Nanobody mutants against an ABM domain-containing protein

Target, an ABM domain-containing protein from Rhodobacterales: MTQQVAETVTFTLNAGVTPEQFITLSQASEGFVRSNPGFVFRRLSCGSDGSWTDTVIWKDMQTALEVADSFGKQDFAPALMAAIAPDSVSIRHETILWTLAPN

Starting nanobody, numbered sequentially along the chain: QVQLVETGGGLVQPGGSLRLSCTASGFTFKYSSMYWVRQAPGKGLEWLSGIGSDGDGASYARSVKGRFTISRDNAKNTLYLQMNSLQPDDTAVYFCVKLSSPDPSGRMGFYWGQGTQVTVSS

This is the structural model for those sequences.
Amino acid sequence: MTQQVAETVTFTLNAGVTPEQFITLSQASEGFVRSNPGFVFRRLSCGSDGSWTDTVIWKDMQTALEVADSFGKQDFAPALMAAIAPDSVSIRHETILWTLAPN
Amino acid sequence: QVQLVETGGGLVQPGGSLRLSCTASGFTFKYSSMYWVRQAPGKGLEWLSGIGSDGDGASYARSVKGRFTISRDNAKNTLYLQMNSLQPDDTAVYFCVKLSSPDPSGRMGFYWGQGTQVTVSS
């Protein structure tokens, strides 16, 4: 049985990049993400400490890893990566074992 | 152990060309996405180009699109950057970068080479 996977990317922004600028850069990836048939859900958030988290749920691990591999091909990728502090990026892929949503 | 070794840097006149190479070892090269990144003196990092493991398709920063071409030869475990129409603003250390395979906890990150210096000057 294939279990869904949470891809969690944490990072901080380079000096001078505003949240609004970064949200705009991130939104350039919407078509790439939305068009993948394994896409389930995405959220982007920021803590008061300036740490950002981008979470995407994929249908399985293979989809998550294939997407990570193809990210570098995307026209939006260089500008997006340029906004992120280079040593701050952490990416995790975790099997989702339980989910609760409203009725 | 992952090793990325950049070569091909040097001094070139404006308008000239250079081809950078990155020889990889310690991992299965053909399954890894690869990137070129540069850092000019006193400046932050600029992500220039990326290429997926299959070699199909590539992305380019606006500053280099049309002038630089990323490519790979999976039989030789080598990543390339062809740089044409070089200008003084292209002076930088150029790094080869790979996205890591997941560790046992599922964590991934980036591995960096030592870099190679490119200087564009009369």

All structures and effects on binding here are computed, and none has been measured by experiment.

The first mutant is p.Ser32Asp+p.Ser33Gly+p.Gly50Val. Binding-wise, it is predicted to be impaired relative to the starting nanobody. It adds an acid and removes a hydroxyl in CDR1, and puts a branched side chain in CDR2. Neither nanobody settles into a reliable position on the target, so contacts cannot explain the difference. The starting sequence remains the current lead.

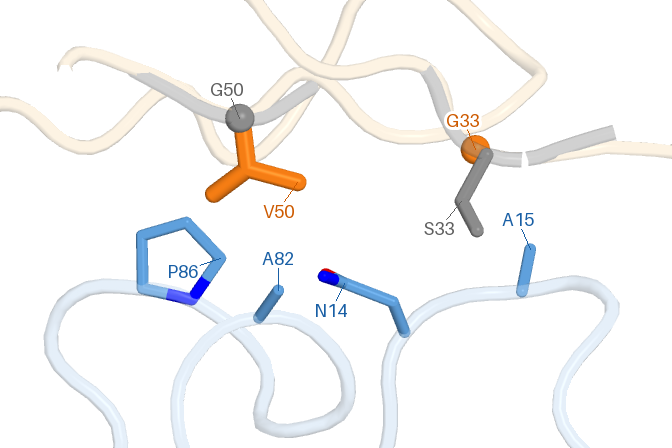
Mutations p.Gly50Val and p.Ser33Gly, with the old binder laid onto the new pose, old side chains in gray, new ones in orange, and target Asn14, Ala15, Ala82 and Pro86 in blue. Each close-up shows one of several predicted models, with close polar atoms joined by dashes; the text counts only contacts that most of the models share.

Summary line: p.Tyr31Arg+p.Gly57Asp+p.Arg107Tyr and predicted binding to the target. Direction: downward. CDR1 gains a positive charge, CDR2 gains a negative one, and CDR3 trades a positive charge for an aromatic ring. The placement stays uncertain, and the three effects cannot be separated.

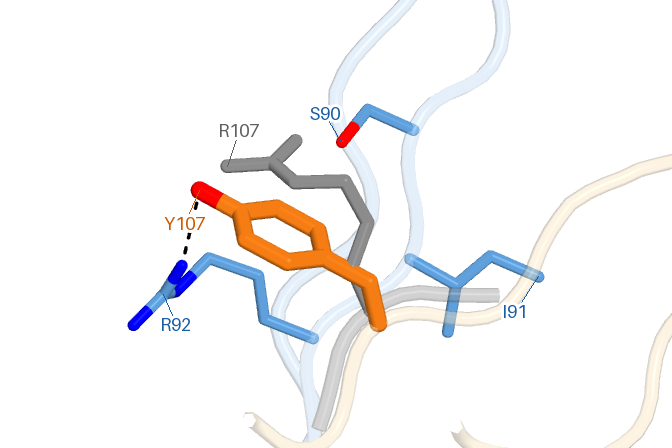
Mutation p.Arg107Tyr beside target Ser90, Ile91 and Arg92.

Against the current lead, p.Gly57Asp alone likely loses on predicted binding. There is again no dependable pose to inspect. Glycine allows backbone angles that aspartate finds costly, so the CDR2 loop may prefer it.

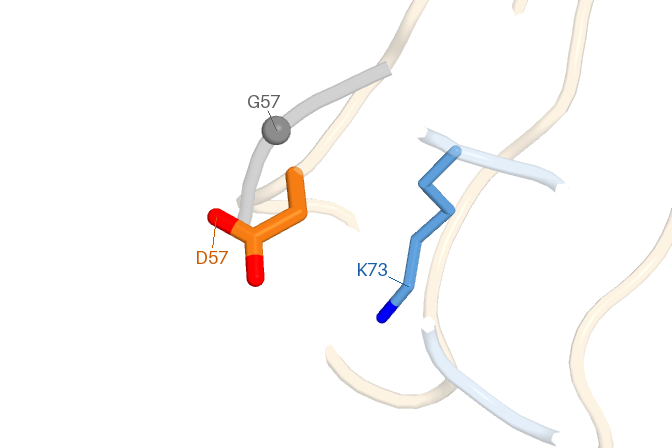
Mutation p.Gly57Asp with target Lys73.

Binding-wise, the p.Gly52Lys variant is predicted to be impaired. A long, positively charged side chain replaces another CDR2 glycine. The complex is poorly defined before and after, leaving the cause open.

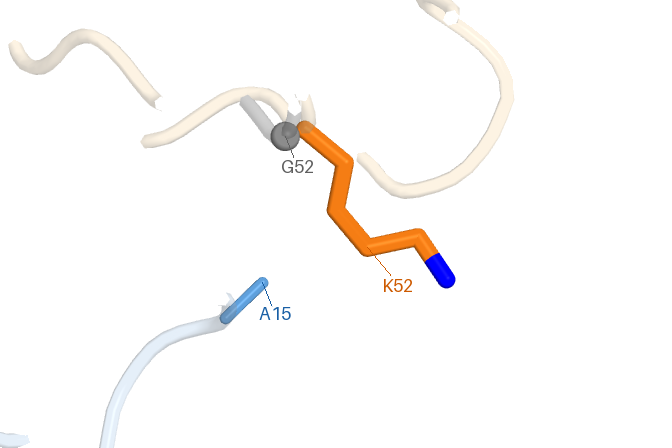
Mutation p.Gly52Lys near target Ala15, with the old binder laid onto the new pose.

Summary line: p.Ser105Leu and predicted binding. Direction: sharply upward. With leucine replacing a small polar residue in CDR3, the nanobody now takes a defined position on the target. Leu105 itself makes no lasting contact, so the contacts do not explain the gain; an effect on loop shape is one possibility. This mutant becomes the current lead.

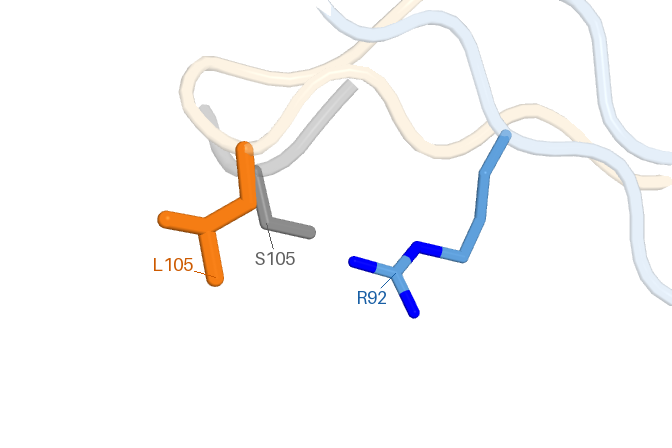
Mutation p.Ser105Leu with target Arg92.

Against the current lead, p.Ala58Gly+p.Ser101Gly+p.Arg107Tyr likely wins on predicted binding. In CDR3, Arg107 only grazes target Ile91 and Arg92, whereas Tyr107 rests against Arg92. An aromatic ring is plausibly a better neighbor for arginine than a second positive charge. CDR2 position 58 keeps a faint contact with target Lys73 and drops one with Asp75, while CDR3 position 101 has no stable partner either way.

Elsewhere, the binder's Leu105 backbone gains a hydrogen bond to target Arg92, and its Met108 meets target Ala68. Binder Asp56 loses its backbone hydrogen bond to target Lys73, and binder Phe110 and Trp112 leave target Val89 and Pro86. No single mutation can take the credit, and all three are carried forward.

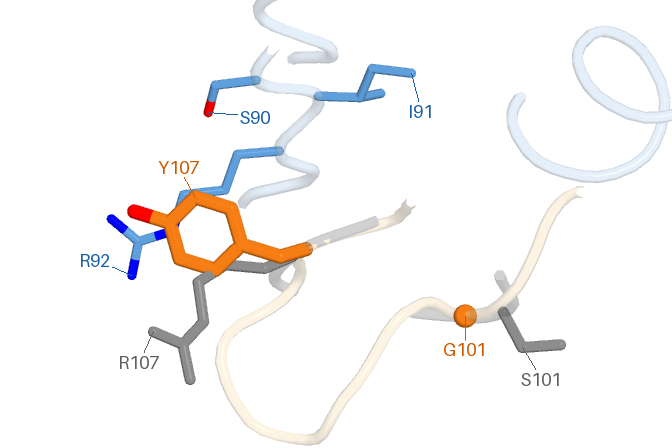
Mutations p.Arg107Tyr and p.Ser101Gly with target Ser90, Ile91 and Arg92.

Binding-wise, the p.Ser33Arg variant is predicted to be severely impaired. Ser33 in CDR1 sits against Asp69 on a target helix and hydrogen-bonds to it through its own backbone. Arginine would complement that acid in charge, yet the defined pose disappears, which suggests too little room for so long a side chain.

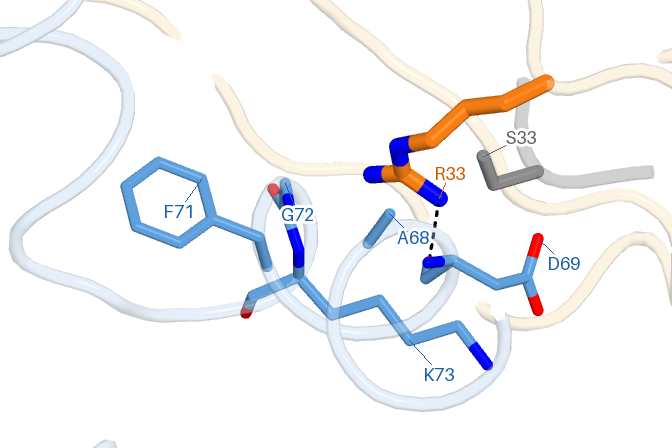
Mutation p.Ser33Arg with target Ala68, Asp69, Phe71, Gly72 and Lys73.

Summary line: p.Gly50Thr and predicted binding. Direction: steeply downward. Gly50 in CDR2 just brushes target Gly72 and Lys73. Threonine presses on both and hydrogen-bonds to the Gly72 backbone, and binder Tyr35 gains contact with target Met81. However, binder Ser53 loses its backbone and side-chain hydrogen bonds to target Asp69. The added bulk may shift CDR2 away from bonds worth more than the new ones.

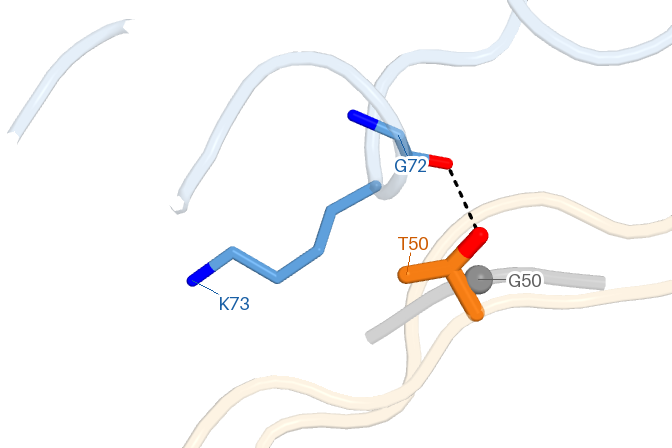
Mutation p.Gly50Thr beside target Gly72 and Lys73.

Against the current lead, p.Gly58Ala+p.Leu105Ser+p.Tyr107Arg, which restores three starting residues, likely loses on predicted binding. Position 58 skims target Lys73 as before. Ser105 lacks the backbone hydrogen bond that Leu105 makes to target Arg92, and Arg107 puts a positive charge near that same arginine in place of tyrosine's packing. Binder Met108 also leaves target Ala68. Charge repulsion is a plausible contributor, though it is not isolated here.

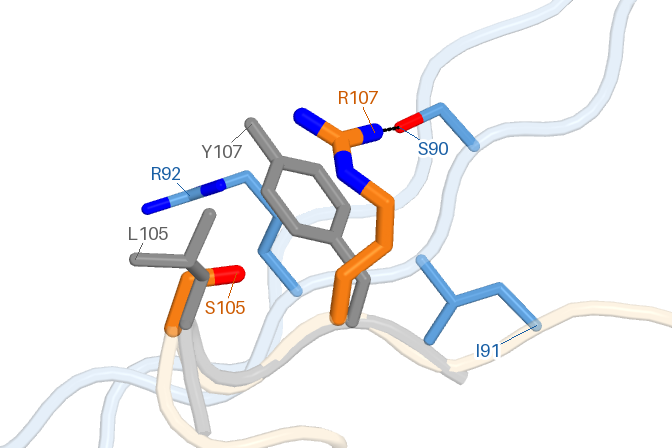
Mutations p.Tyr107Arg and p.Leu105Ser with target Ser90, Ile91 and Arg92.

Binding-wise, the p.Gly106His variant is modelled as greatly impaired. Gly106 in CDR3 makes a backbone-to-backbone hydrogen bond with His93 on a target strand, while histidine at 106 holds no steady contact. The binder also loses the Leu105 bond to target Arg92 and the packing of Met108 on target Leu65 and Ala68. Binder Phe110 and Trp112 regain target Val89 and Pro86, without making up the loss. The loop probably needs glycine to lie close along the strand.

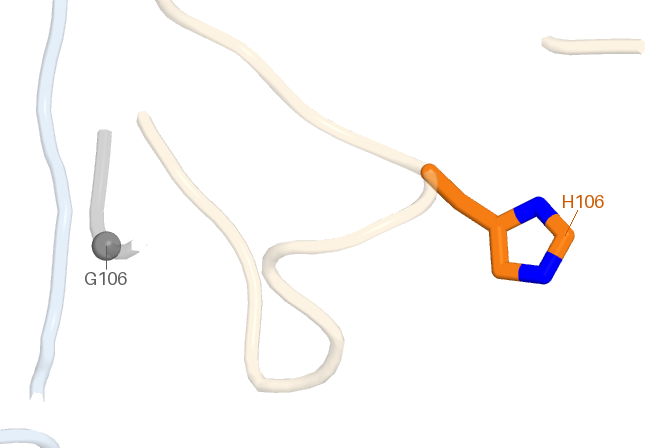
Mutation p.Gly106His, with the old binder laid onto the new pose and no target residue near enough to draw.

Summary line: p.Asp56Asn+p.Ser59Thr+p.Leu105Phe and predicted binding. Direction: sharply downward. In the current lead, CDR2 Asp56 lightly touches target Lys73, and CDR3 Leu105 bonds through its backbone to target Arg92. CDR2 Ser59 hydrogen-bonds to the target's Gly72 backbone while nestling against Lys73, Gln74 and Pro78. The mutant has no reliable pose. Threonine's extra methyl may crowd that snug site, but either of the other mutations could be responsible.

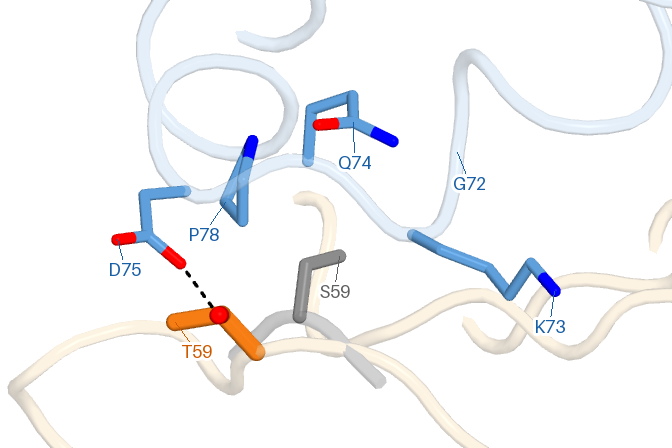
Mutation p.Ser59Thr with target Gly72, Lys73, Gln74, Asp75 and Pro78.

Against the current lead, p.Asp56Gly likely ties on predicted binding. Both aspartate and glycine make only glancing contact with target Lys73, so this CDR2 acid appears to contribute little despite the nearby positive charge. The current lead keeps Asp56.

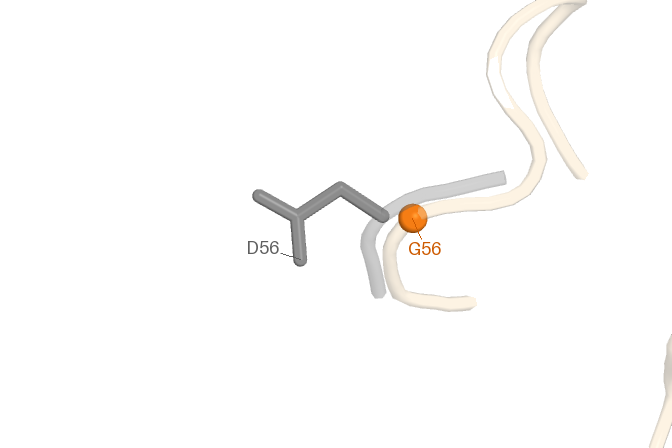
Mutation p.Asp56Gly, with no target residue near enough to draw.

Binding-wise, the p.Ser33Ala variant is predicted to be improved. Alanine stays against target Asp69, although the backbone hydrogen bond to it is gone, and neighboring binder Tyr35 gains contact with target Met81. Dropping the hydroxyl may let CDR1 settle more comfortably on the helical surface. Ala33 joins the current lead.

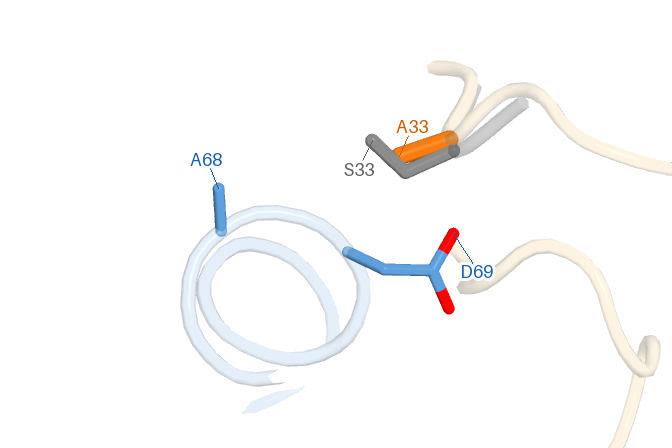
Mutation p.Ser33Ala beside target Ala68 and Asp69.

Summary line: p.Tyr35Leu and predicted binding. Direction: steeply downward. The Tyr35 side chain in CDR1 lies against both target Gly72 and Met81, and with leucine the nanobody can no longer be placed with confidence. Hydrophobicity alone seems insufficient here; the reach and flat face of tyrosine probably matter.

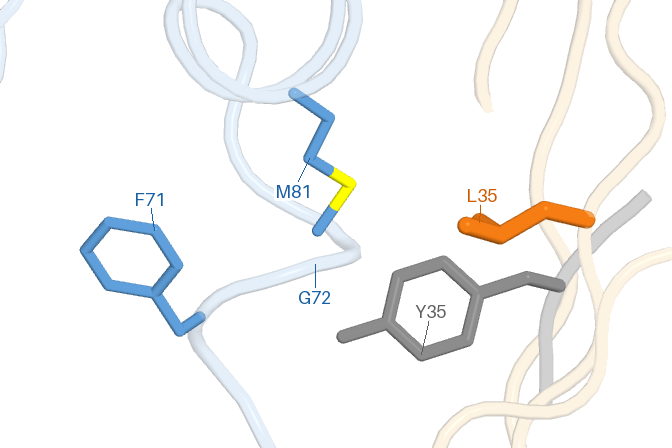
Mutation p.Tyr35Leu with target Phe71, Gly72 and Met81.

Against the current lead, p.Ala33Thr likely loses on predicted binding. Threonine keeps the packing on target Asp69 and adds a hydrogen bond to it, and binder Lys65 gains a salt bridge with target Asp75. These gains do not explain a loss. Size is a reasonable inference, since alanine outranks both serine and threonine at this CDR1 position and arginine fares very poorly.

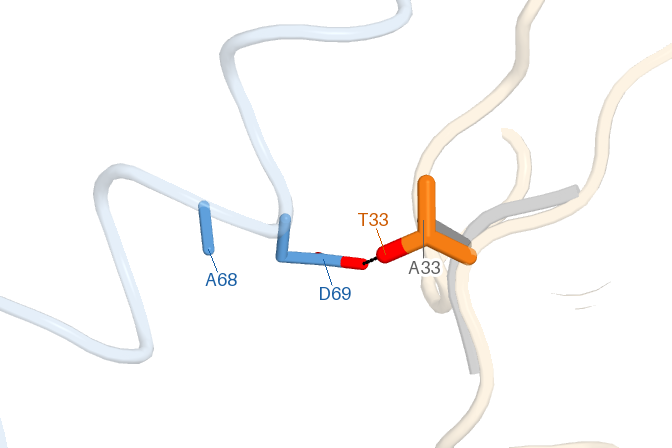
Mutation p.Ala33Thr beside target Ala68 and Asp69.

Binding-wise, the p.Gly58Met+p.Tyr107Arg+p.Phe110Trp variant is expected to be severely impaired. In the current lead, Gly58 grazes target Lys73, Tyr107 rests on target Arg92, and Phe110 in CDR3 lies against target Met81. The mutant enlarges two of these residues and returns a positive charge to the other, and its pose becomes uncertain. Crowding, repulsion or both could be at work.

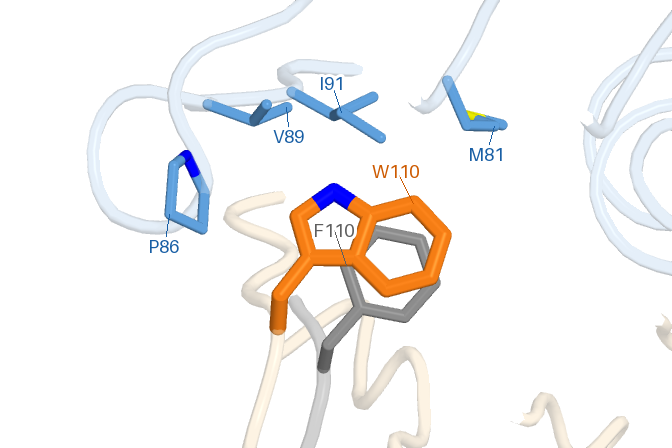
Mutation p.Phe110Trp with target Met81, Pro86, Val89 and Ile91.

Summary line: p.Gly106Gln and predicted binding. Direction: sharply downward. Like histidine, glutamine forfeits the backbone bond with target His93. Binder Leu105, Met108 and Tyr35 also lose target Arg92, Ala68 and Met81, respectively. New contacts from binder Trp47, Phe110 and Trp112 to target Ala82, Val89 and Pro86 do not compensate. Two different side chains now do similar damage, strengthening the inference that this CDR3 position needs glycine.

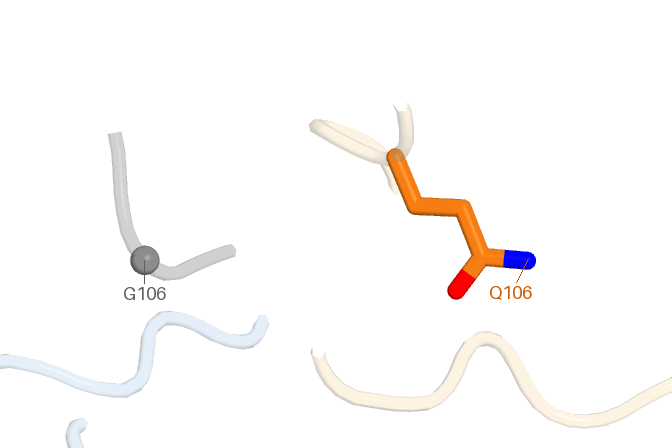
Mutation p.Gly106Gln, with the old binder laid onto the new pose and no target residue near enough to draw.

Against the current lead, p.Gly50His+p.Ser59Asn+p.Gly106Tyr likely loses heavily on predicted binding. It enlarges three small residues that lie close to the target: Gly50 beside target Gly72 and Lys73, Ser59 bonded to the target's Gly72 backbone, and Gly106 paired with target His93. No dependable pose remains. This agrees with earlier losses at both glycines, though the blame cannot be divided.

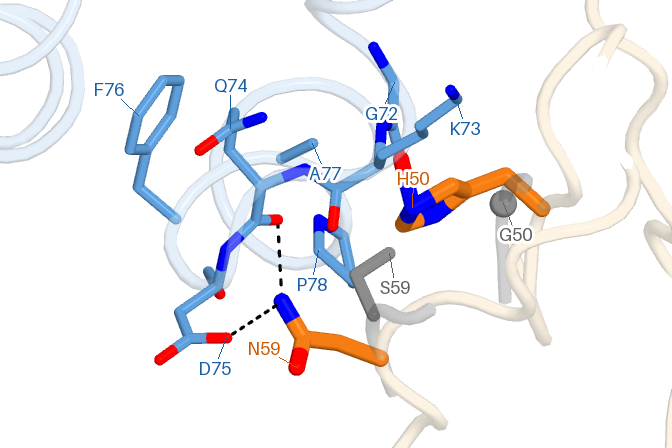
Mutations p.Ser59Asn and p.Gly50His with the target stretch from Gly72 to Pro78.

The best design overall is p.Ser33Ala+p.Ala58Gly+p.Ser101Gly+p.Ser105Leu+p.Arg107Tyr. It has a confidently modelled interface and is predicted to bind far better than the starting nanobody.

Final sequence: QVQLVETGGGLVQPGGSLRLSCTASGFTFKYSAMYWVRQAPGKGLEWLSGIGSDGDGGSYARSVKGRFTISRDNAKNTLYLQMNSLQPDDTAVYFCVKLSGPDPLGYMGFYWGQGTQVTVSS

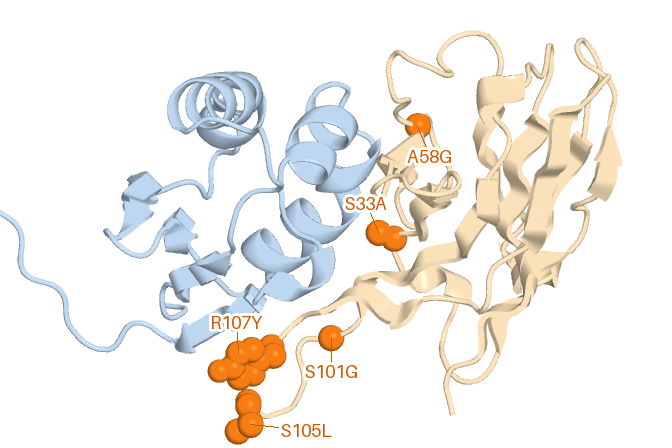
The whole final complex, with the target in pale blue, the binder in pale orange, and side chains that differ from the start as orange spheres.

The predictions favor a binder whose CDR3 runs along the target strand from Ile91 to His93. Binder Gly106 and Met108 pair backbone to backbone with target His93 and Ile91, respectively, and Met108 also packs against target Leu65, Ala68, Ile91 and His93. Binder Leu99 and Pro102 add nonpolar cover on target Ala68 and Leu65. Beside target Arg92, the favored combination is Leu105, which bonds through its backbone, and an uncharged aromatic Tyr107, although the tyrosine's contribution is never isolated.

On the target's helical surface, the predictions favor small binder residues: alanine at 33 against Asp69, glycine at 50, and serines at 53 and 59 to hydrogen-bond with target Asp69 and the Gly72 backbone. Binder Asp54 supplies the acid for a salt bridge with target Lys73. The binder's aromatic Tyr35, Trp47 and Phe110 gather on target Met81, and framework Leu45 meets target Pro86.

The predictions argue against adding side chains at binder positions 50 and 106, going larger than alanine at 33, trading the ring at 35 for leucine and, less certainly, placing a positive charge beside target Arg92. They favor keeping the close backbone fit over adding a hydrogen bond that brings extra bulk with it.